User: The target is large ribosomal subunit protein bL25 from Buchnera aphidicola.

Target sequence: MLTLHAEIRKKTGKSSSRRLRKIYNKFPGIIYGTEKPSLHITIDHNEVINLQLNSTIYKKDLNIKLNNKKYLVKIKSIQRHPYKLKILHIDFLYSKN

Starting nanobody, numbered sequentially: QVQLQESGGGLVQAGGSLRLSCAASGSSVSLATMTWYRQAPGKQREWVATMFRNGSPGYASSVEGRFTLSRDNAKNTVYLQMNSLKPEDTAVYYCNLNDFWDEYWGQGTQVTVSS

The predicted pose of the binder on its target:
Amino acid sequence: MLTLHAEIRKKTGKSSSRRLRKIYNKFPGIIYGTEKPSLHITIDHNEVINLQLNSTIYKKDLNIKLNNKKYLVKIKSIQRHPYKLKILHIDFLYSKN
Amino acid sequence: QVQLQESGGGLVQAGGSLRLSCAASGSSVSLATMTWYRQAPGKQREWVATMFRNGSPGYASSVEGRFTLSRDNAKNTVYLQMNSLKPEDTAVYYCNLNDFWDEYWGQGTQVTVSS
């Protein structure tokens, strides 16, 4: 099972998102359906490079490792750059809601 | 800029139905992920249901089968149809919009389910 390593994202917004992608080669994501409101995370783009090559990823469960906890999720939507092979944002749904 | 206005809350007896509306301005609901949360007094805000950008819904297990999301792009509005209401559904219901950049919240609408 694929595991993505992520970090809690404390700062959101347009300039924060642009800084993540431009300076840190990371992108924001959100996990929905946990016991907390919208769980905002940051993912290194290198962790998901193979997701763009695997058309079945939307049907598979995957783990997001966030600190010492794993969230079993599905990818619900991926927002991609229109011209570049870069991810802008991913929405995840927690599988054990 | 982006504003969310919830409506449709009220007092209803157990077993009854309500339809909540979340009307958006300044952003399109068809390009955003739209979520309903609820918060009962003294409890943490909890996830209820999400309409993902592709139109696919997701529901909390406590409401699945009873609550249904829908979206009217022409009115730029998301609806939560709540059937078979229970006293435990009593809460303030909040609409949430998430675009690529920012997260926005409405002010909430009260739902009270009496036994």

Reply: All structures and binding effects here are predicted by computation, not measured in a laboratory.

User: What happens with asparagine in place of the binder's Thr33 and glutamine in place of Tyr59? Thr33, in CDR1, rests against target Tyr32 and hydrogen-bonds to Asp91, while Tyr59, in CDR2, has no lasting contact.

Reply: The design is predicted to bind far more weakly than the starting nanobody, which remains the baseline. No reliable binding arrangement emerges. Asparagine may fit poorly where threonine's compact hydroxyl reaches target Asp91, but either replacement could be responsible.

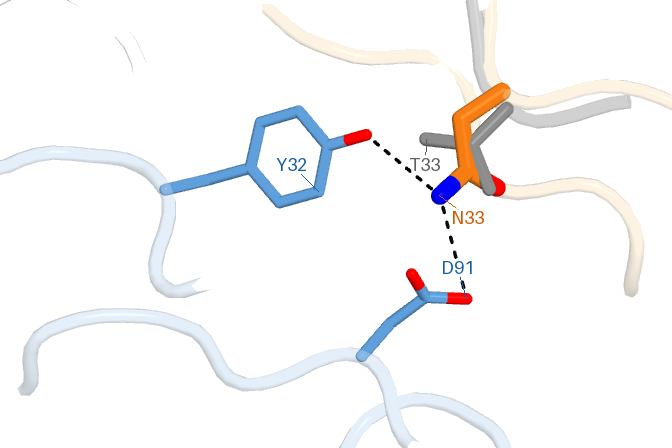
Asparagine in place of Thr33 near target Tyr32 and Asp91, with the old side chain gray, the new one orange and target residues blue. These views use one predicted model apiece and draw its polar contacts as dashes; a bond that most other predictions lack is treated as absent in the text.

User: What about tryptophan in place of Phe52? This CDR2 ring lies against target Tyr32, Lys76, Asp91 and Leu93.

Reply: That is expected to reduce affinity sharply. The nanobody's placement becomes uncertain, perhaps because the larger ring cannot fit among those residues.

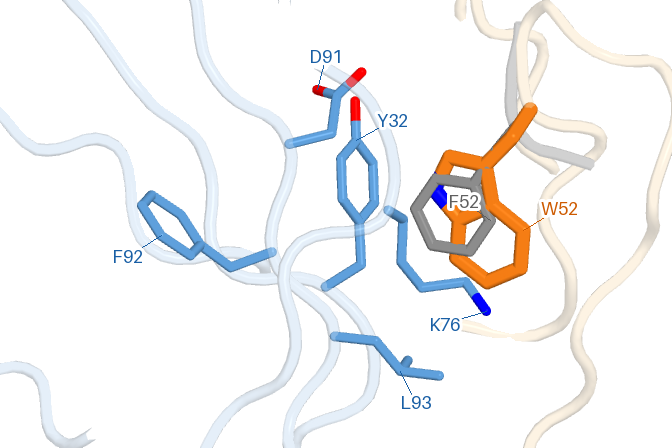
Tryptophan in place of Phe52, with target Tyr32, Lys76, Asp91 and Leu93.

User: And serine in place of Thr33, with leucine in place of Trp101? In CDR3, Trp101 touches target Lys14, Ser17 and Arg21 and forms a backbone hydrogen bond with Gly13.

Reply: The pair scores far below the baseline, with no dependable docking. Serine lacks threonine's methyl and leucine covers less surface than tryptophan, so both sites may lose packing.

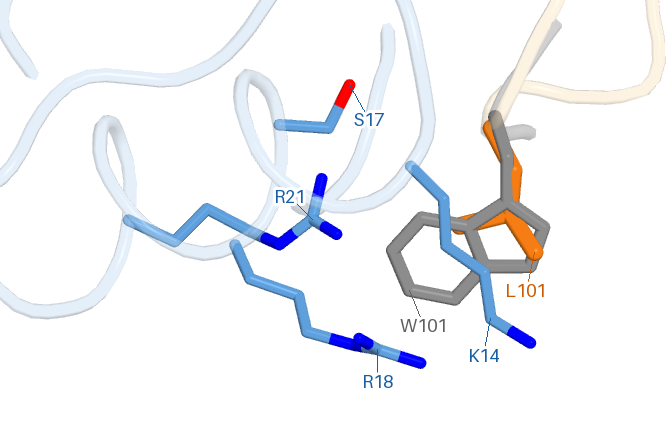
Leucine in place of Trp101, with target Lys14, Ser17, Arg18 and Arg21.

User: Suppose the binder has leucine in place of Thr33 and glutamine in place of Phe52, both neighbors of target Tyr32 and Asp91.

Reply: The modelled interaction gets weaker, and its geometry is unclear. Leucine cannot hydrogen-bond to Asp91 and glutamine offers no aromatic face, so either could contribute.

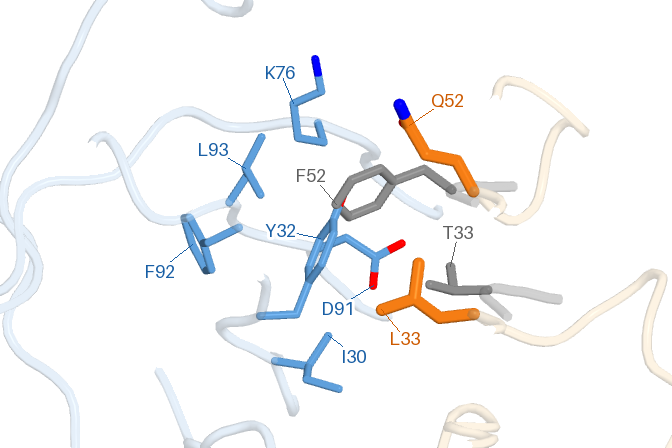
Leucine in place of Thr33 and glutamine in place of Phe52, with target Ile30, Tyr32, Lys76, Asp91 and Leu93.

User: How about aspartate in place of Thr33 and serine in place of Arg53? Arg53, in CDR2, leans on target Gln79 and forms a salt bridge with Asp91, the partner of Thr33.

Reply: This is predicted to be very damaging, leaving no trustworthy pose. Adding a negative charge beside target Asp91 while removing a positive one plausibly causes repulsion.

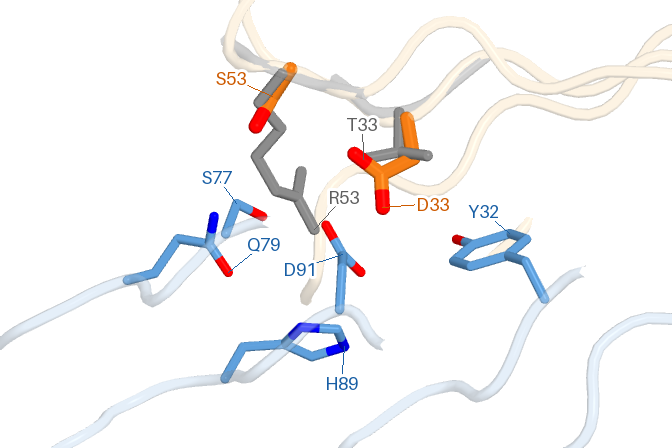
Aspartate in place of Thr33 and serine in place of Arg53, overlaid on the baseline pose near target Tyr32, Gln79 and Asp91.

User: What does leucine in place of Phe52 do, in that spot between target Tyr32, Lys76, Asp91 and Leu93?

Reply: Predicted binding is much weaker, and the complex is poorly defined. Since tryptophan also fares badly, the site seems to need phenylalanine's size and flat shape, beyond simple hydrophobicity.

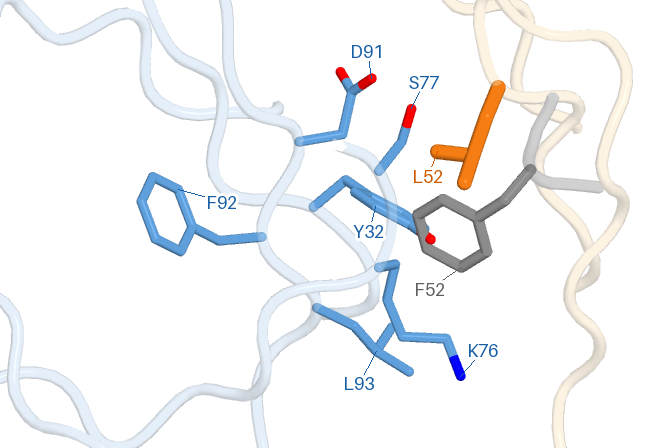
Leucine in place of Phe52, with target Tyr32, Lys76, Asp91 and Leu93.

User: What if methionine in place of Thr50 accompanies tryptophan in place of Phe52? Both original CDR2 residues touch target Tyr32.

Reply: The design scores below the baseline and finds no convincing position on the target. The drop is smaller than with tryptophan alone, but two enlarged side chains may still crowd Tyr32.

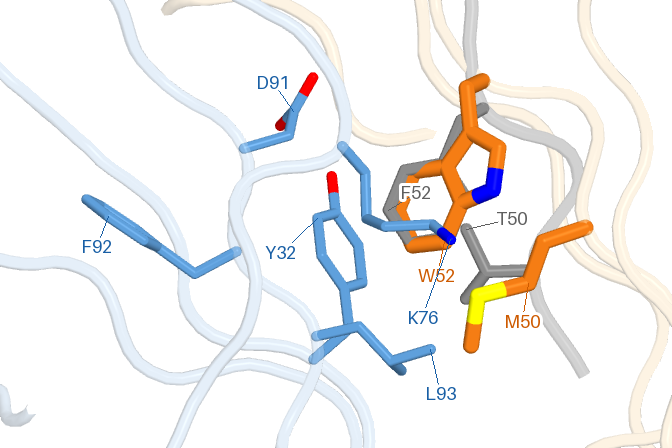
Methionine in place of Thr50 and tryptophan in place of Phe52, with target Tyr32, Lys76, Asp91 and Leu93.

User: How does isoleucine in place of Arg53 fare, given arginine's contacts with target Gln79 and Asp91?

Reply: It is predicted to be tolerated, with no real gain, so the baseline stays. Ile53 only grazes Gln79. Binder Asn54 also loses its hydrogen bond to the target's Lys76 backbone, and Trp101 leaves Ser17. The salt bridge appears dispensable.

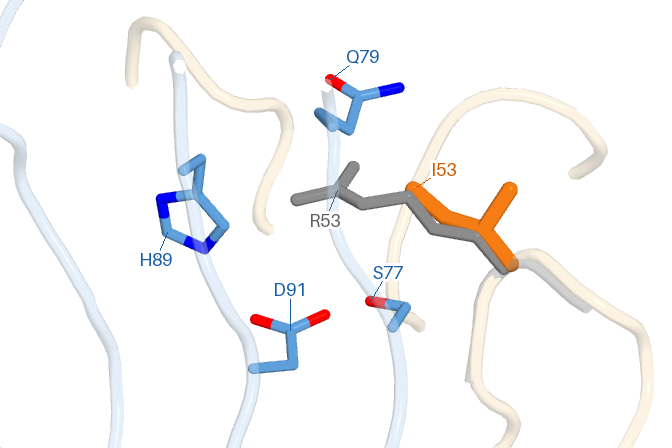
Isoleucine in place of Arg53, with target Ser77, Gln79, His89 and Asp91.

User: Consider tyrosine in place of Phe52 and glutamine in place of Asn96. Phe52 has its usual neighbors, and Asn96, in CDR3, just brushes target Ser38.

Reply: A large loss of affinity is expected, and no clear pose forms. The added hydroxyl may lack room near target Tyr32 and Asp91, though Gln96 could share the blame.

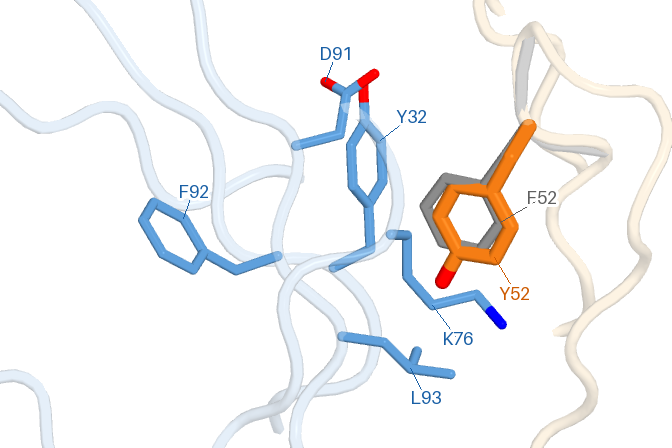
Tyrosine in place of Phe52, superimposed on the baseline pose with target Tyr32, Lys76, Asp91 and Leu93.

User: What about tyrosine in place of Arg53 and glycine in place of Phe100, in CDR3? Both old side chains lie against target Gln79, and Arg53 also pairs with Asp91.

Reply: This design is predicted to bind more tightly and becomes the baseline. The nanobody shifts, with Tyr53 resting on target Gln79, the Gly100 backbone hydrogen-bonding to Arg21 and Gln79, and the Asn98 backbone also reaching Gln79. Binder Trp47 meets target Tyr32 as Thr33 and Thr50 leave it, and Thr33 packs against Asp91. Removing the phenyl ring may let the CDR3 backbone approach, although the replacements' effects cannot be separated.

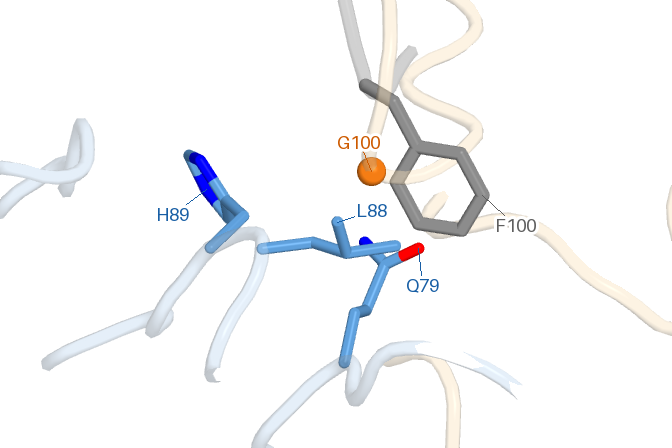
Glycine in place of Phe100, with target Gln79, Leu88 and His89.

User: From there, what happens with aspartate in place of Asn98, whose backbone bonds to target Gln79?

Reply: The modelled interaction gets far weaker, with no credible placement. The side chains are similar in shape, so charge is the likely cause. An acid may be costly near nonpolar target Ile30, which Asn98 touches in the starting design.

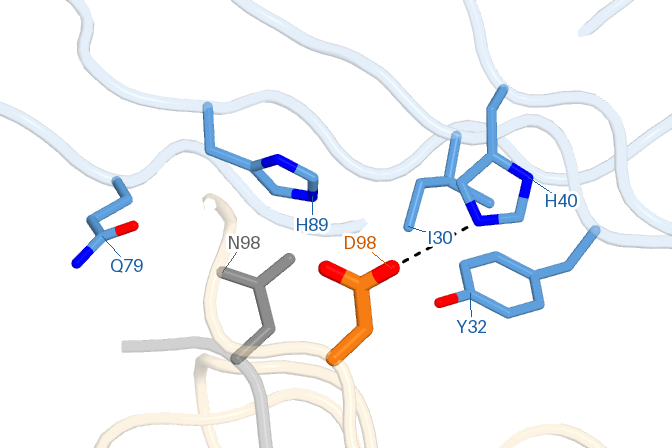
Aspartate in place of Asn98, with target Ile30, Tyr32, His40, Gln79 and His89.

User: And aspartate in place of Gly58, with tyrosine in place of Gly100? Gly58, in CDR2, has no consistent partner, while Gly100 bonds to target Arg21 and Gln79.

Reply: Together they are expected to reduce affinity. In a shifted pose, Asp58 forms a salt bridge with target Lys76 and touches Leu93, while Tyr100 lies on His89. The backbone bonds at position 100 disappear, and framework residues Tyr37 and Trp47 lose packing on target Ser38 and Tyr32. Those losses may outweigh the new contacts.

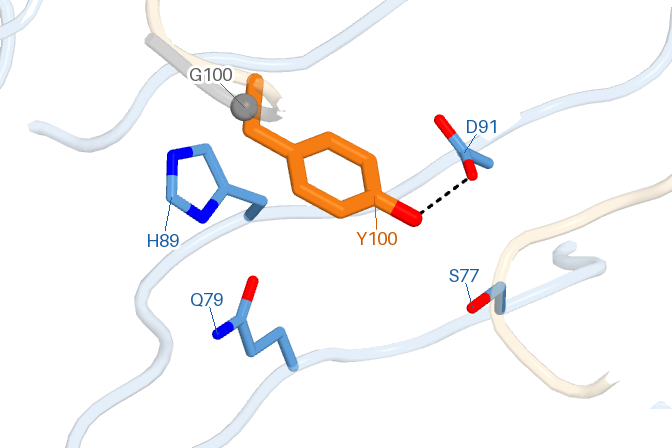
Tyrosine in place of Gly100, with the earlier binder overlaid on the new pose near target Ser77, Gln79, His89 and Asp91.

User: What about serine in place of Leu31 and alanine in place of Asn98? Leu31, in CDR1, skims target Gln79, the residue that Asn98's backbone bonds to.

Reply: The pair is predicted to be advantageous and is carried forward as the baseline. Ser31 still skims Gln79, and Ala98 lightly touches target Ile30. The pose moves, returning binder Thr33 and Thr50 to target Tyr32, but Gly100 loses its backbone bonds and binder Arg45 nears the similarly charged target Lys11. Smaller side chains may allow closer seating, though neither replacement can be credited alone.

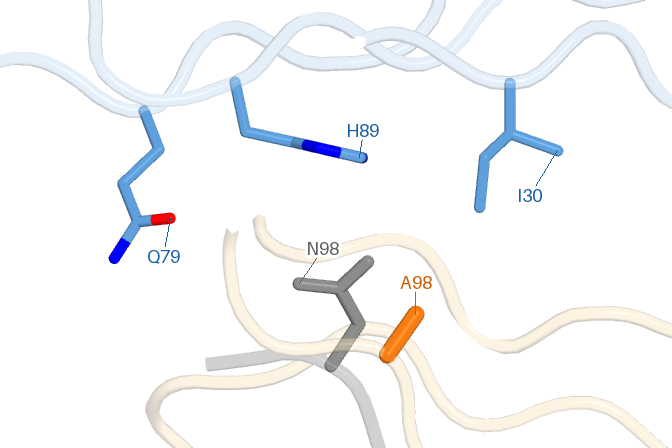
Alanine in place of Asn98, with target Ile30, Gln79 and His89.

User: How do glutamine in place of Asn54 and lysine in place of Ser56 fare? In CDR2, Asn54 bonds to the target's Lys76 backbone and touches Ser77, while Ser56 hardly reaches Lys76.

Reply: They score about level with the baseline and are not kept. Gln54 retains Ser77 and bonds to target Tyr58 instead, Lys56 stays marginal, and binder Phe52 gains contact with Leu93. One hydrogen bond seems to substitute for another.

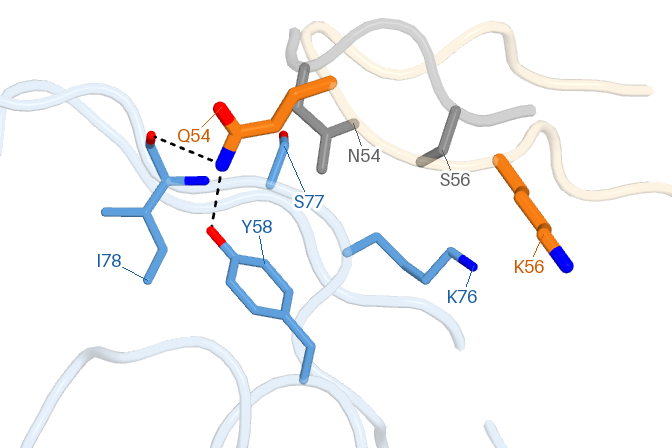
Glutamine in place of Asn54 and lysine in place of Ser56, with target Tyr58, Lys76, Ser77 and Ile78.

User: And asparagine in place of Ser31, with serine in place of Asp102 in CDR3? The old residues only graze target Gln79 and Ser15, respectively.

Reply: Predicted affinity is essentially unchanged, as is the baseline. Asn31 grazes Gln79, Ser102 has no steady partner, and binder Arg45 is no longer close to target Lys11. Both replacements probably sit too far out to matter much.

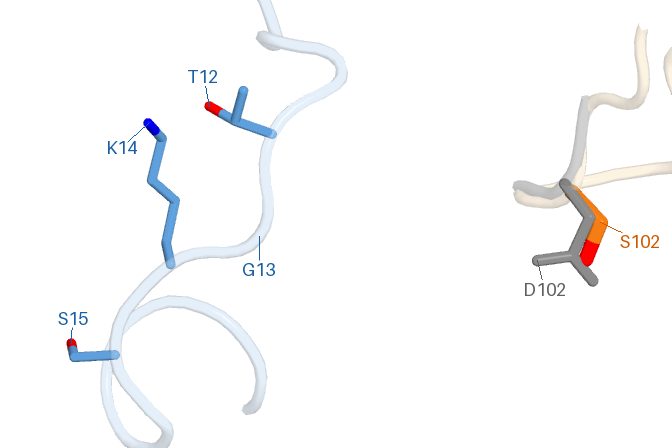
Serine in place of Asp102, with target Thr12, Gly13, Lys14 and Ser15.

User: What does serine in place of Asn54 do to the contacts with target Lys76 and Ser77?

Reply: The modelled interaction holds about steady, so Asn54 stays. Ser54 preserves both contacts, while binder Phe52 picks up target Leu93 and Arg45 moves away from Lys11. Several neutral polar side chains apparently serve here.

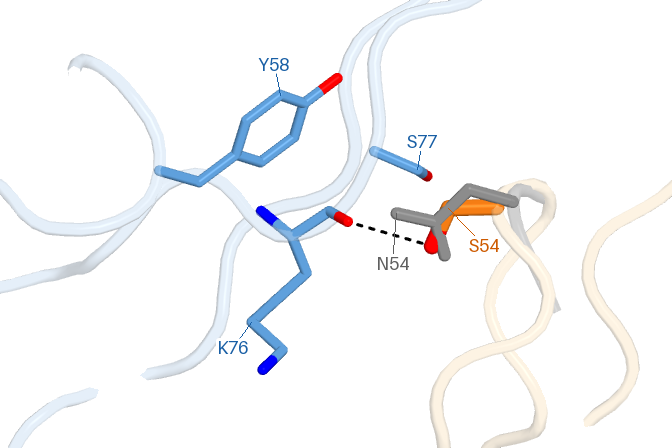
Serine in place of Asn54, with target Tyr58, Lys76 and Ser77.

User: Suppose the binder has lysine in place of Thr33 and tyrosine in place of Asp102. Thr33 touches target Tyr32 and bonds to Asp91, while Asp102 brushes Ser15.

Reply: That design is predicted to bind much more weakly, and its docking is unresolved. Lysine could pair with Asp91 in principle but may be too long for the space. A penalty from Tyr102 is also possible.

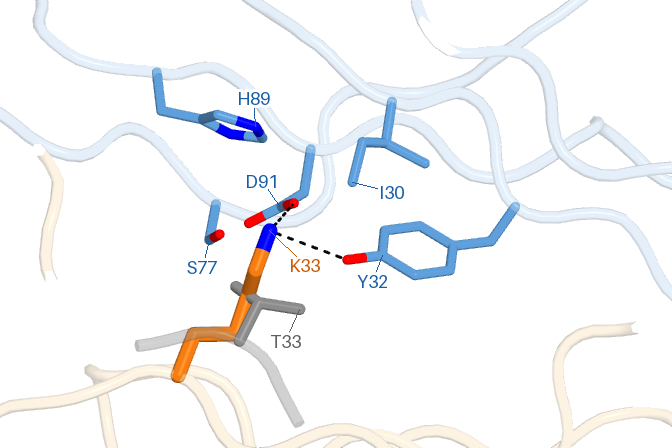
Lysine in place of Thr33, with target Ile30, Tyr32, His89 and Asp91.

User: What about arginine in place of Asp99, a CDR3 residue in slight contact with target Gln79?

Reply: It is expected to enhance affinity and becomes the baseline. Arg99 itself scarcely touches Gln79, but the binder's Ala98 backbone now bonds to Gln79, and the Gly100 backbone to Gln79 and His89. Thr33 loses its packing on target Tyr32. The benefit looks indirect, perhaps because reversing the charge helps the loop settle.

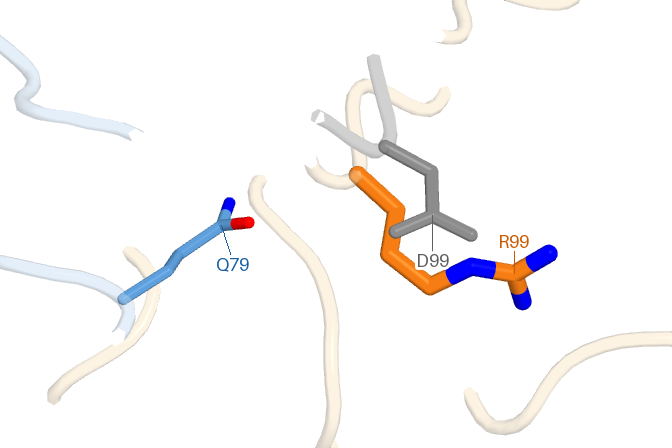
Arginine in place of Asp99, with target Gln79.

User: Which design is best overall, and what does this target want from a binder?

Reply: The best carries Ser31, Tyr53, Ala98, Arg99 and Gly100. It is predicted to bind far more tightly than the starting nanobody, with a confidently modelled interface.

Its sequence is: QVQLQESGGGLVQAGGSLRLSCAASGSSVSSATMTWYRQAPGKQREWVATMFYNGSPGYASSVEGRFTLSRDNAKNTVYLQMNSLKPEDTAVYYCNLARGWDEYWGQGTQVTVSS

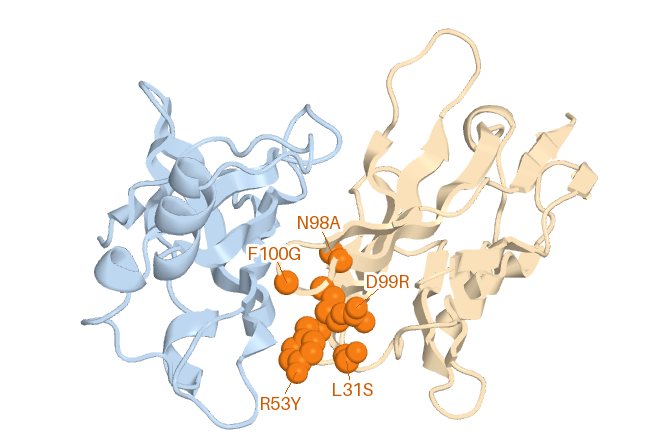
The final complex, with the target pale blue, the binder pale orange and side chains that differ from the start as orange spheres.

The predictions favor a close fit around target Tyr32 and Asp91. Binder Phe52 lies against both and against Lys76, and Thr33 hydrogen-bonds to Asp91 and Gln79. Every design replacing either scores lower, although Thr33 never changes alone. Binder Thr35, Trp47 and Thr50 also meet Tyr32, while Tyr37 engages target Pro37 and Ser38.

Near target Gln79 and His89, the predictions favor backbone hydrogen bonds from CDR3, with small residues at binder positions 98 and 100 and arginine over aspartate at 99. Binder Trp101 supplies a broad surface against target Arg9, Ile23, Lys26, Phe27, Pro28 and Thr42, and Glu103 bonds to His40. In CDR2, Tyr53 covers target Ile78 and Gln79 with no need for a salt bridge, and position 54 accepts neutral polar side chains.

The predictions argue against reshaping Phe52, replacing Thr33 or putting an acid at position 98, and they suggest caution about restoring bulk at position 100.